The surface this binder covers is formed mainly by two helical stretches of its target, bordered by the N-terminal tail and a short loop. The target is a Na+-translocating membrane potential-generating system MpsC domain-containing protein from Nitrospirota, possibly just one domain of it. The binder is a 121-residue nanobody, with three variable loops called CDR1, CDR2 and CDR3.

Target sequence: MSSGRTKGDMEAAMRTAVIKFEQEFMGRGPDDVKAFIVRDQVLIRLKGVLTPAERQLAKTADGIDMVKRLRQNLIAQGRDKLCEQISQITGVKATALFTDIDAQIGERVIVFALEKDLEALVR

Starting nanobody: DVQLVESGGGLVQPGGSLRLSCAASGFTSSLNEMGWFRQAPGKEREFIGSIMSLVGVVFYAVSEKGRFTISRDNSKNTLYLQMNSLRPEDTAVYYCAASEGFVINGDFDYWGQGTLVTVSS

Computed backbone of the complex, before any changes:
């Protein structure tokens, strides 16, 4: 029995949190989410993130631009909540969130900066 | 002061079920995580599982094999442990634990006094 969470436990919990965030803030959960703890950072890769409406818009250059701006605004509204969830899961404060989306392939990357080396703290 | 009071323990036949409750009070901010532990006579305290308040994710120790379910009623600040298909080896004192801060390596700040569960025919 472990008295603490494993790296894999944390990664699984982060996948759940990101899926719920996407459902709440973007209207649709992603098709796939992977989370990686790397030193003092957490990398999250999301696939299949676009709603059906966004996929239709992303068929043109103007539509791609519209989707990117929409997603930027939505994640800005939820940034603090998501950072706090990552902090709760890891036990280390998430101090920054960096993200970008590729609307053509429907993929997003999120990187959280942590105030401590999480990889060194977990077993 | 945070206080945790467990209840629902008692004598139950093998194969039976019990639902334990843990009432939390006295916290100044929300409890970030609450969990269940147990200690059988002569053994070390064993982690059963925990629930994170903000994310809503429940962690279970691998040894539980799906017989136990943890849930929380946020309106009553009460943590539950539903135990099914109970076996004599589940006989133990069951403890509720909580933390206002973040939990690393399973170190919880507050502990209840425990409730005894006895599984015997």
């Amino acid at each position: 029995m472990s008295s603490g969470r494993t790296k894999g436990d944390m990664e699984a919990a982060m996948r759940t949190a990101v899926i719920k965030f996407e459902q709440e803030f973007m209207g649709r959960g992603p098709d796939d989410v992977k989370a990686f703890i790397v030193r003092d950072q957490v990398l999250i890769r999301l696939k299949g993130v676009l709603t059906p409406a966004e996929r239709q818009l992303a068929k043109t250059a103007d539509g791609i631009d519209m989707v990117k701006r929409l997603r930027q605004n939505l994640i800005a509204q939820g940034r603090d909540k998501l950072c706090e969830q990552i902090s709760q899961i890891t036990g280390v404060k998430a101090t920054a969130l960096f993200t970008d989306i590729d609307a053509q392939i429907g993929e997003r990357v999120i990187v959280f900066a942590l105030e401590k080396d999480l990889e060194a703290l977990v077993r | 002061d945070v206080q945790l009071v467990e209840s629902g323990g008692g004598l139950v036949q093998p194969g039976g079920s019990l639902r334990l409750s843990c009432a939390a009070s006295g916290f100044t901010s929300s409890l970030n995580e609450m969990g269940w532990f147990r200690q059988a006579p002569g053994k070390e305290r064993e982690f059963i599982g925990s629930i994170m308040s903000l994310v809503g994710v429940v962690f279970y120790a691998v040894s539980e094999k799906g017989r136990f379910t943890i849930s929380r009623d946020n309106s009553k600040n009460t943590l539950y442990l539903q135990m099914n298909s109970l076996r004599p080896e589940d006989t133990a004192v069951y403890y509720c634990a909580a933390s206002e801060g973040f939990v690393i390596n399973g170190d919880f700040d507050y502990w209840g006094q425990g409730t005894l569960v006895t599984v015997s025919s």

All structures and outcomes described here are computed, and none comes from an experiment. Residues are numbered sequentially along each chain, not by an antibody scheme. Each design makes one replacement in the parent sequence, meaning the best nanobody so far, and is compared with it.

## Tyrosine at 57

What does V to Y at position 57, in CDR2, do? The design is predicted to bind better and becomes the parent sequence. The starting nanobody cannot be placed reliably on the target, whereas Y57 rests against target A12, A13 and T16. These small side chains probably leave a shallow patch of helix that a broad ring covers better than valine can.

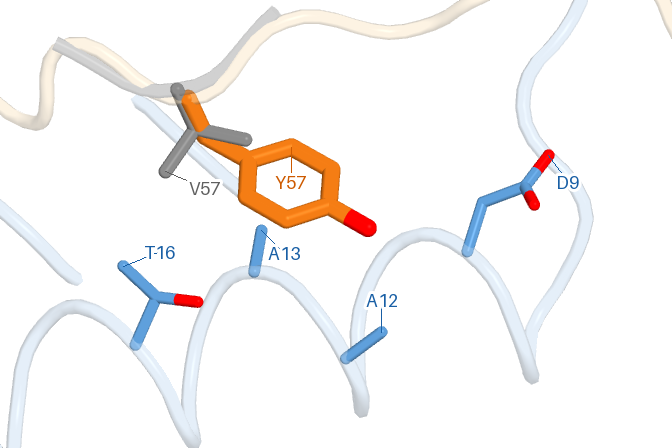
V to Y at position 57, with the old side chain in gray, the new one in orange and target D9, A12, A13 and T16 in blue. Only one of the repeated predictions is pictured each time, with dashes for its possible hydrogen bonds; the discussion ignores those that don't recur across predictions.

## Leucine at 104

Does I to L at position 104, in CDR3, matter? Predicted affinity is about the same, so isoleucine stays. I104 touches target G91, while leucine meets target L121 instead, and binder V55 loses contact with target A17. Moving the branch of this nonpolar side chain seems to exchange contacts of similar worth.

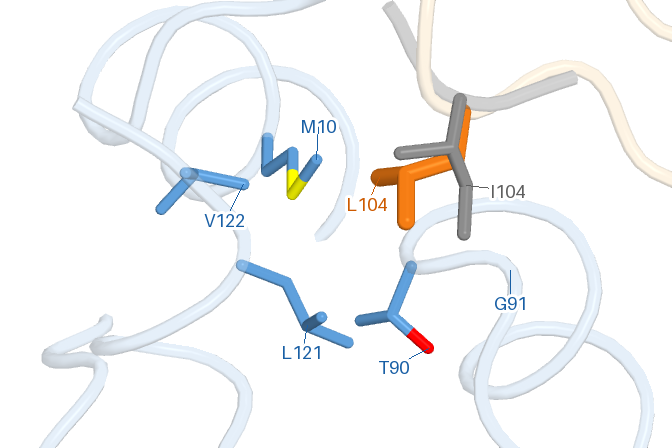
I to L at position 104, shown with target M10, G91 and L121.

## Tryptophan at 57

How does Y to W at position 57 fare? It is strongly disfavored by the calculation. Tyrosine lies on target A12, A13 and T16, but with tryptophan the nanobody has no dependable placement. Being aromatic appears insufficient here, perhaps because the double ring is too bulky for the patch.

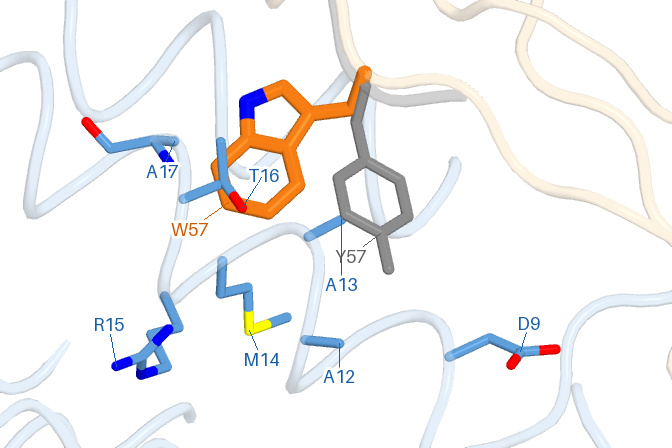
Y to W at position 57, laid onto the parent's pose beside target A12, A13, T16 and their neighbors.

## Methionine at 53

What follows from S to M at position 53, in CDR2? Predicted binding is essentially unchanged, and serine is kept. Its hydrogen bond to target Q88 gives way to a glancing contact. Elsewhere, binder L54 gains contact with target Q85 and binder N105 makes a backbone hydrogen bond to target S2, while binder F37 and R45 leave target M1. The gains and losses may cancel.

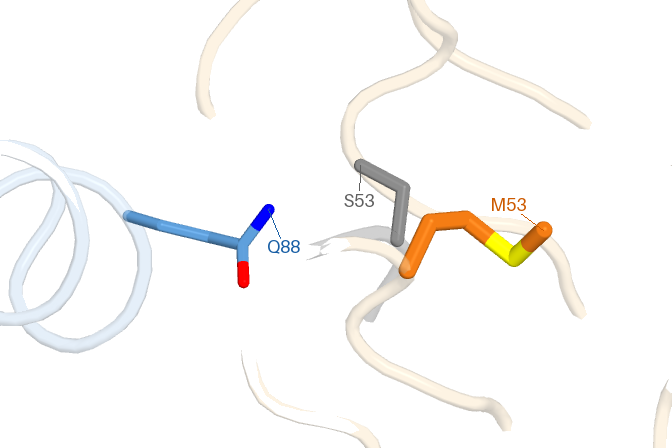
S to M at position 53, next to target Q88.

## Valine at 102

What is the effect of F to V at position 102, in CDR3? The replacement is predicted to weaken binding. Phenylalanine spans target S87, Q88 and G91, where a helix runs into a loop. With valine the binding geometry is uncertain, plausibly because a short, branched side chain cannot cover that span.

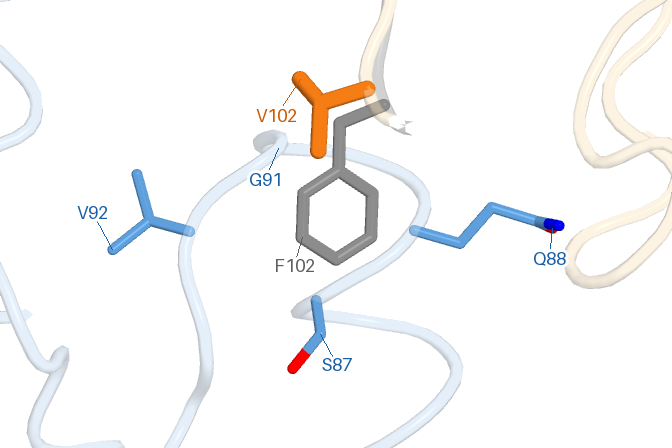
F to V at position 102, overlaid on the parent's pose with target S87, Q88, G91 and V92.

## Serine at 57

Which way does Y to S at position 57 move the prediction? Predicted affinity falls. The parent's ring covers target A12, A13 and T16, while the serine design yields no trustworthy complex. Both residues carry a hydroxyl, which suggests that this group cannot do the job without the ring.

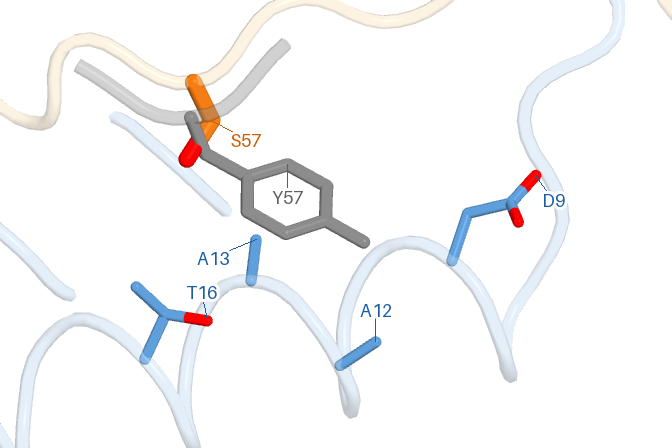
Y to S at position 57, with target D9, A12, A13 and T16.

## Asparagine at 59

What happens with F to N at position 59, in CDR2? This design is predicted to bind worse. F59 sits against target R5, D9 and A13, and with asparagine the nanobody's placement is unresolved. Even charged residues offer carbon surfaces for a ring to lie on, and a small polar amide probably uses them poorly.

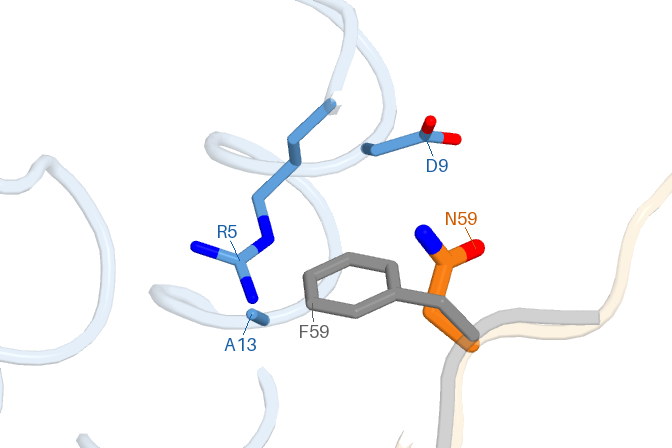
F to N at position 59, beside target R5, D9 and A13.

## Leucine at 59

And F to L at position 59? Predicted affinity falls sharply. No reliable arrangement takes the place of the ring's contacts with target R5, D9 and A13. Leucine is also hydrophobic, so phenylalanine's flat shape may be what counts. The contacts do not explain why leucine costs more than asparagine.

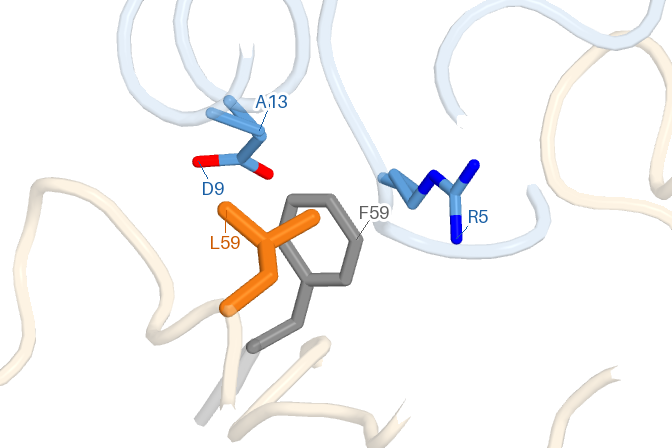
F to L at position 59, with target R5, D9 and A13.

## Asparagine at 52

How is M to N at position 52, in CDR2, received? It is predicted to weaken binding greatly. Methionine presses against target Q88 and I89, whereas the asparagine design cannot be positioned with confidence. A polar amide next to the target's isoleucine may give up water without finding hydrogen-bond partners in return.

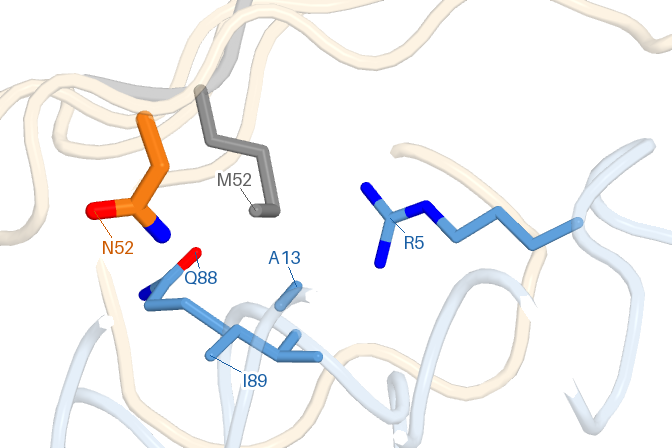
M to N at position 52, among target R5, A13, Q88 and I89.

## Lysine at 59

Where does F to K at position 59 lead? The calculation disfavors it, and phenylalanine remains. The parent's fit against target R5, D9 and A13 gives way to an ill-defined complex. Lysine could in principle pair with target D9, but it lacks a flat face and may be repelled by target R5.

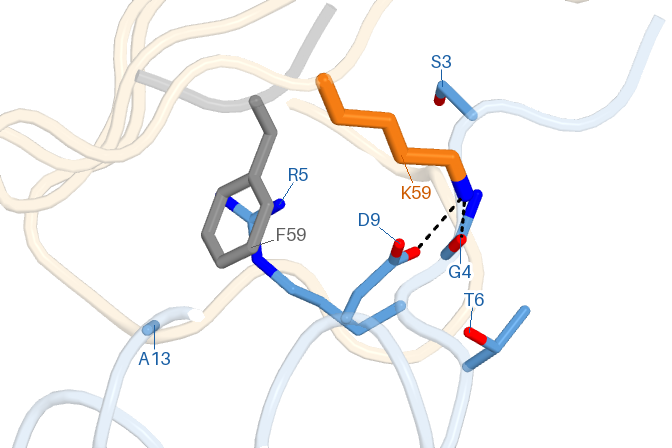
F to K at position 59, with target residues including R5, D9 and A13.

## Threonine at 54

What comes of L to T at position 54, in CDR2? The design is predicted to bind worse. Leucine leans on target E84 and Q88 and makes a backbone hydrogen bond to the latter, while threonine leaves the binding mode in doubt. Threonine could form the same backbone bond, so lost side-chain packing is a likely cause.

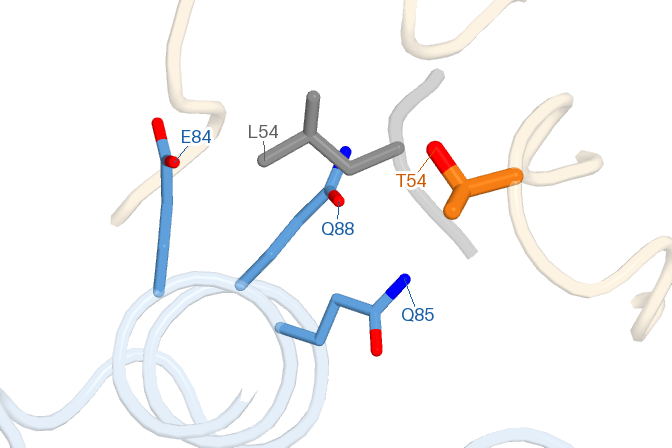
L to T at position 54, near target E84, Q85 and Q88.

## Tyrosine at 53

Does S to Y at position 53 shift the balance? The calculation has no clear preference, so serine stays. Tyrosine only grazes target Q88, where serine makes a hydrogen bond, and binder L54 trades its packing on target Q88 for Q85. As with methionine, the extra bulk is tolerated, perhaps because it lies mostly outside the interface.

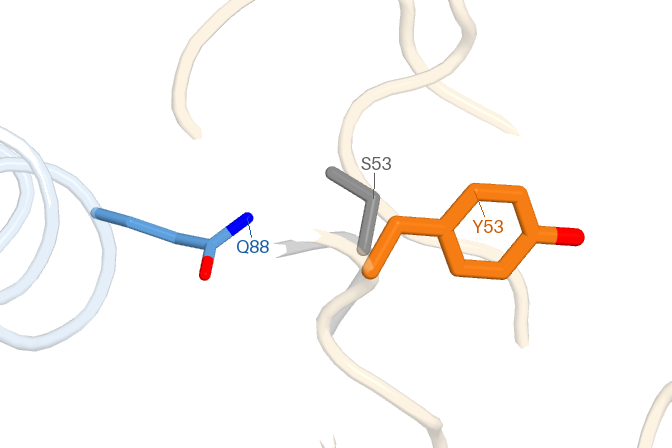
S to Y at position 53, shown with target Q88.

## Lysine at 57

How does Y to K at position 57 compare with the parent sequence? It is predicted to weaken binding. Tyrosine's contacts with target A12, A13 and T16 have no dependable counterpart in this design. A flexible, charged chain seems ill suited to this largely nonpolar patch, where tyrosine also outranks valine, serine and tryptophan.

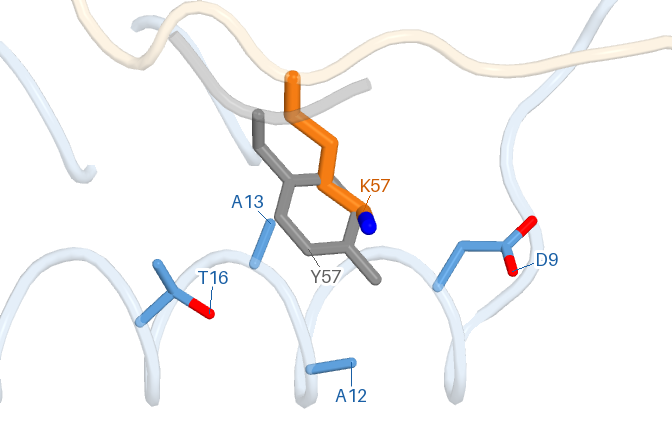
Y to K at position 57, beside target D9, A12, A13 and T16.

## Valine at 104

What does I to V at position 104 change? Predicted affinity holds roughly steady, and isoleucine is retained. One carbon shorter, valine only brushes target G91, and binder R45 loses contact with target M1. Together with the leucine result, this suggests that the exact nonpolar shape matters little here.

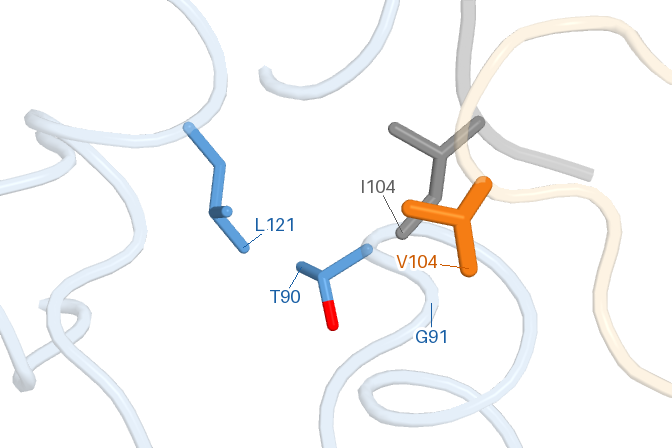
I to V at position 104, with target T90, G91 and L121.

## Tyrosine at 102

What happens with F to Y at position 102? Predicted affinity rises sharply, and this design becomes the parent sequence. The ring keeps its contacts with target S87, Q88 and G91, adds E84 and K93, and the residue now hydrogen-bonds to target E84. Tyrosine's hydroxyl is a good donor for a carboxylate, which probably explains much of the gain.

Nearby, binder N32 exchanges a backbone hydrogen bond to target Q88 for a side-chain bond and packing. Binder V55 loses its backbone bond to that glutamine, and binder F47 meets target S2.

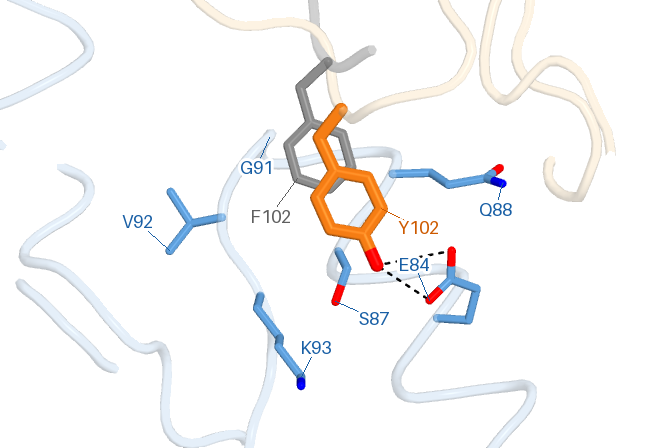
F to Y at position 102, among target E84, S87, Q88, G91 and K93.

## Arginine at 102

How does Y to R at position 102 fare? The design is predicted to bind far worse. Of tyrosine's contacts, arginine keeps only target G91, and despite its charge it makes no salt bridge with target E84. Backbone hydrogen bonds also shift: binder N32 and V55 gain them to target Q88, V55 gains one to target K20, and binder L54 loses one to target Q85. These apparently cannot make up for a rigid ring that both packs and positions a hydroxyl.

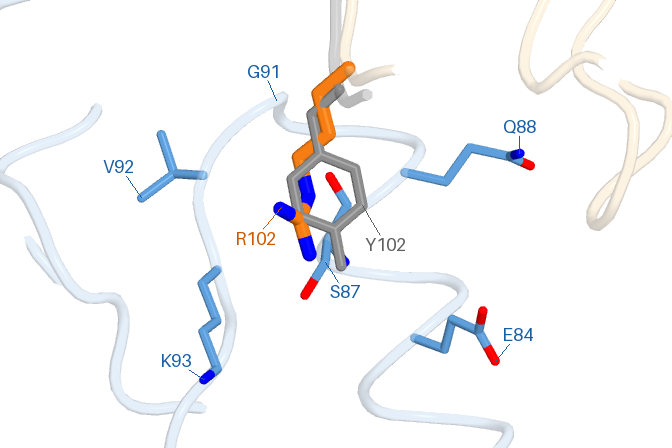
Y to R at position 102, with target E84, S87, Q88, G91 and K93.

## Tyrosine at 32

What is the effect of N to Y at position 32, in CDR1? It is heavily disfavored by the calculation. Asparagine packs against target Q88 and hydrogen-bonds to it, while tyrosine offers only a backbone bond. Binder V55 gains backbone bonds to target K20 and Q88, but binder L54 loses its bond to target Q85, and binder Y102 loses both its bond and its packing with target E84. The larger residue seems to disturb the neighboring loops.

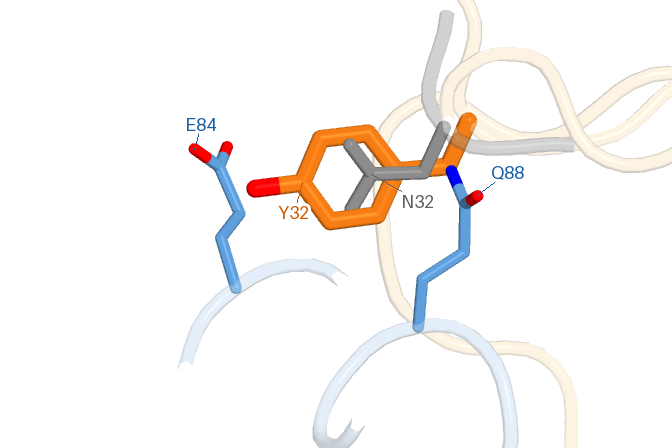
N to Y at position 32, near target E84 and Q88.

## Proline at 52

Where does M to P at position 52 lead? It is predicted to strengthen binding and is carried forward. Proline keeps methionine's contact with target Q88 but not I89, and binder S53 gains a backbone hydrogen bond to target Q88. Binder N32 stops packing on that residue, and binder V103 loses a backbone bond to target R5. Proline restricts the backbone, so it may hold CDR2 in a useful shape while remaining nonpolar, unlike asparagine.

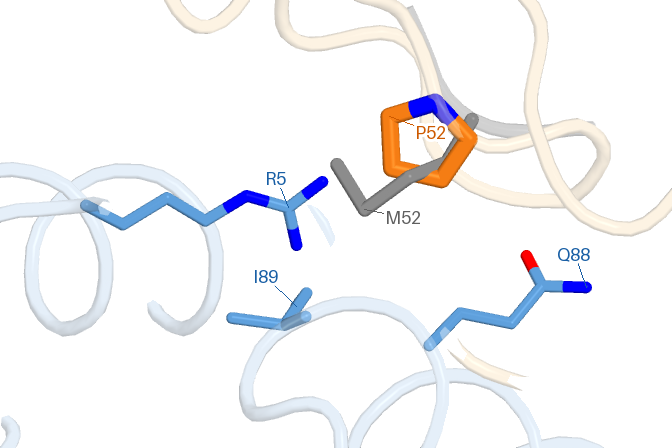
M to P at position 52, with target R5, Q88 and I89.

## What the predictions favor

The best design combines M to P at position 52, V to Y at position 57 and F to Y at position 102. It is predicted to bind far better than the starting nanobody, and its interface is modelled with confidence.

Final nanobody: DVQLVESGGGLVQPGGSLRLSCAASGFTSSLNEMGWFRQAPGKEREFIGSIPSLVGYVFYAVSEKGRFTISRDNSKNTLYLQMNSLRPEDTAVYYCAASEGYVINGDFDYWGQGTLVTVSS

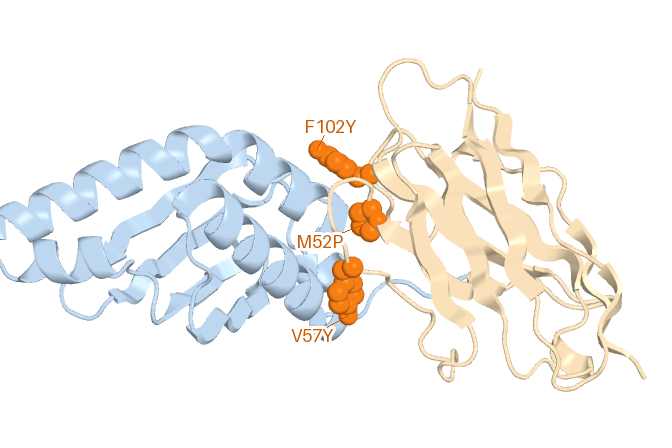
The whole final complex, with the target in pale blue, the binder in pale orange and the side chains that differ from the start as orange spheres.

On the target's N-terminal side, the predictions favor single aromatic rings: binder Y57 over target A12 and A13, and binder F59 against target R5, D9, A13 and I89. Binder E33 adds a salt bridge to target R5, though no replacement tests its worth.

On the other helix, they favor hydrogen bonds surrounded by packing. Target Q88 is the hub, bonded by binder N32, S53 and the backbone of L54, with binder P52 resting against it. Binder Y102 covers the end of this helix and bonds to target E84.

Positions 53 and 104 tolerate the alternatives tried. The calculation disfavors small, charged or oversized residues at 57, loss of the ring at 59 or 102, asparagine at 52, threonine at 54 and a bulky tyrosine at 32.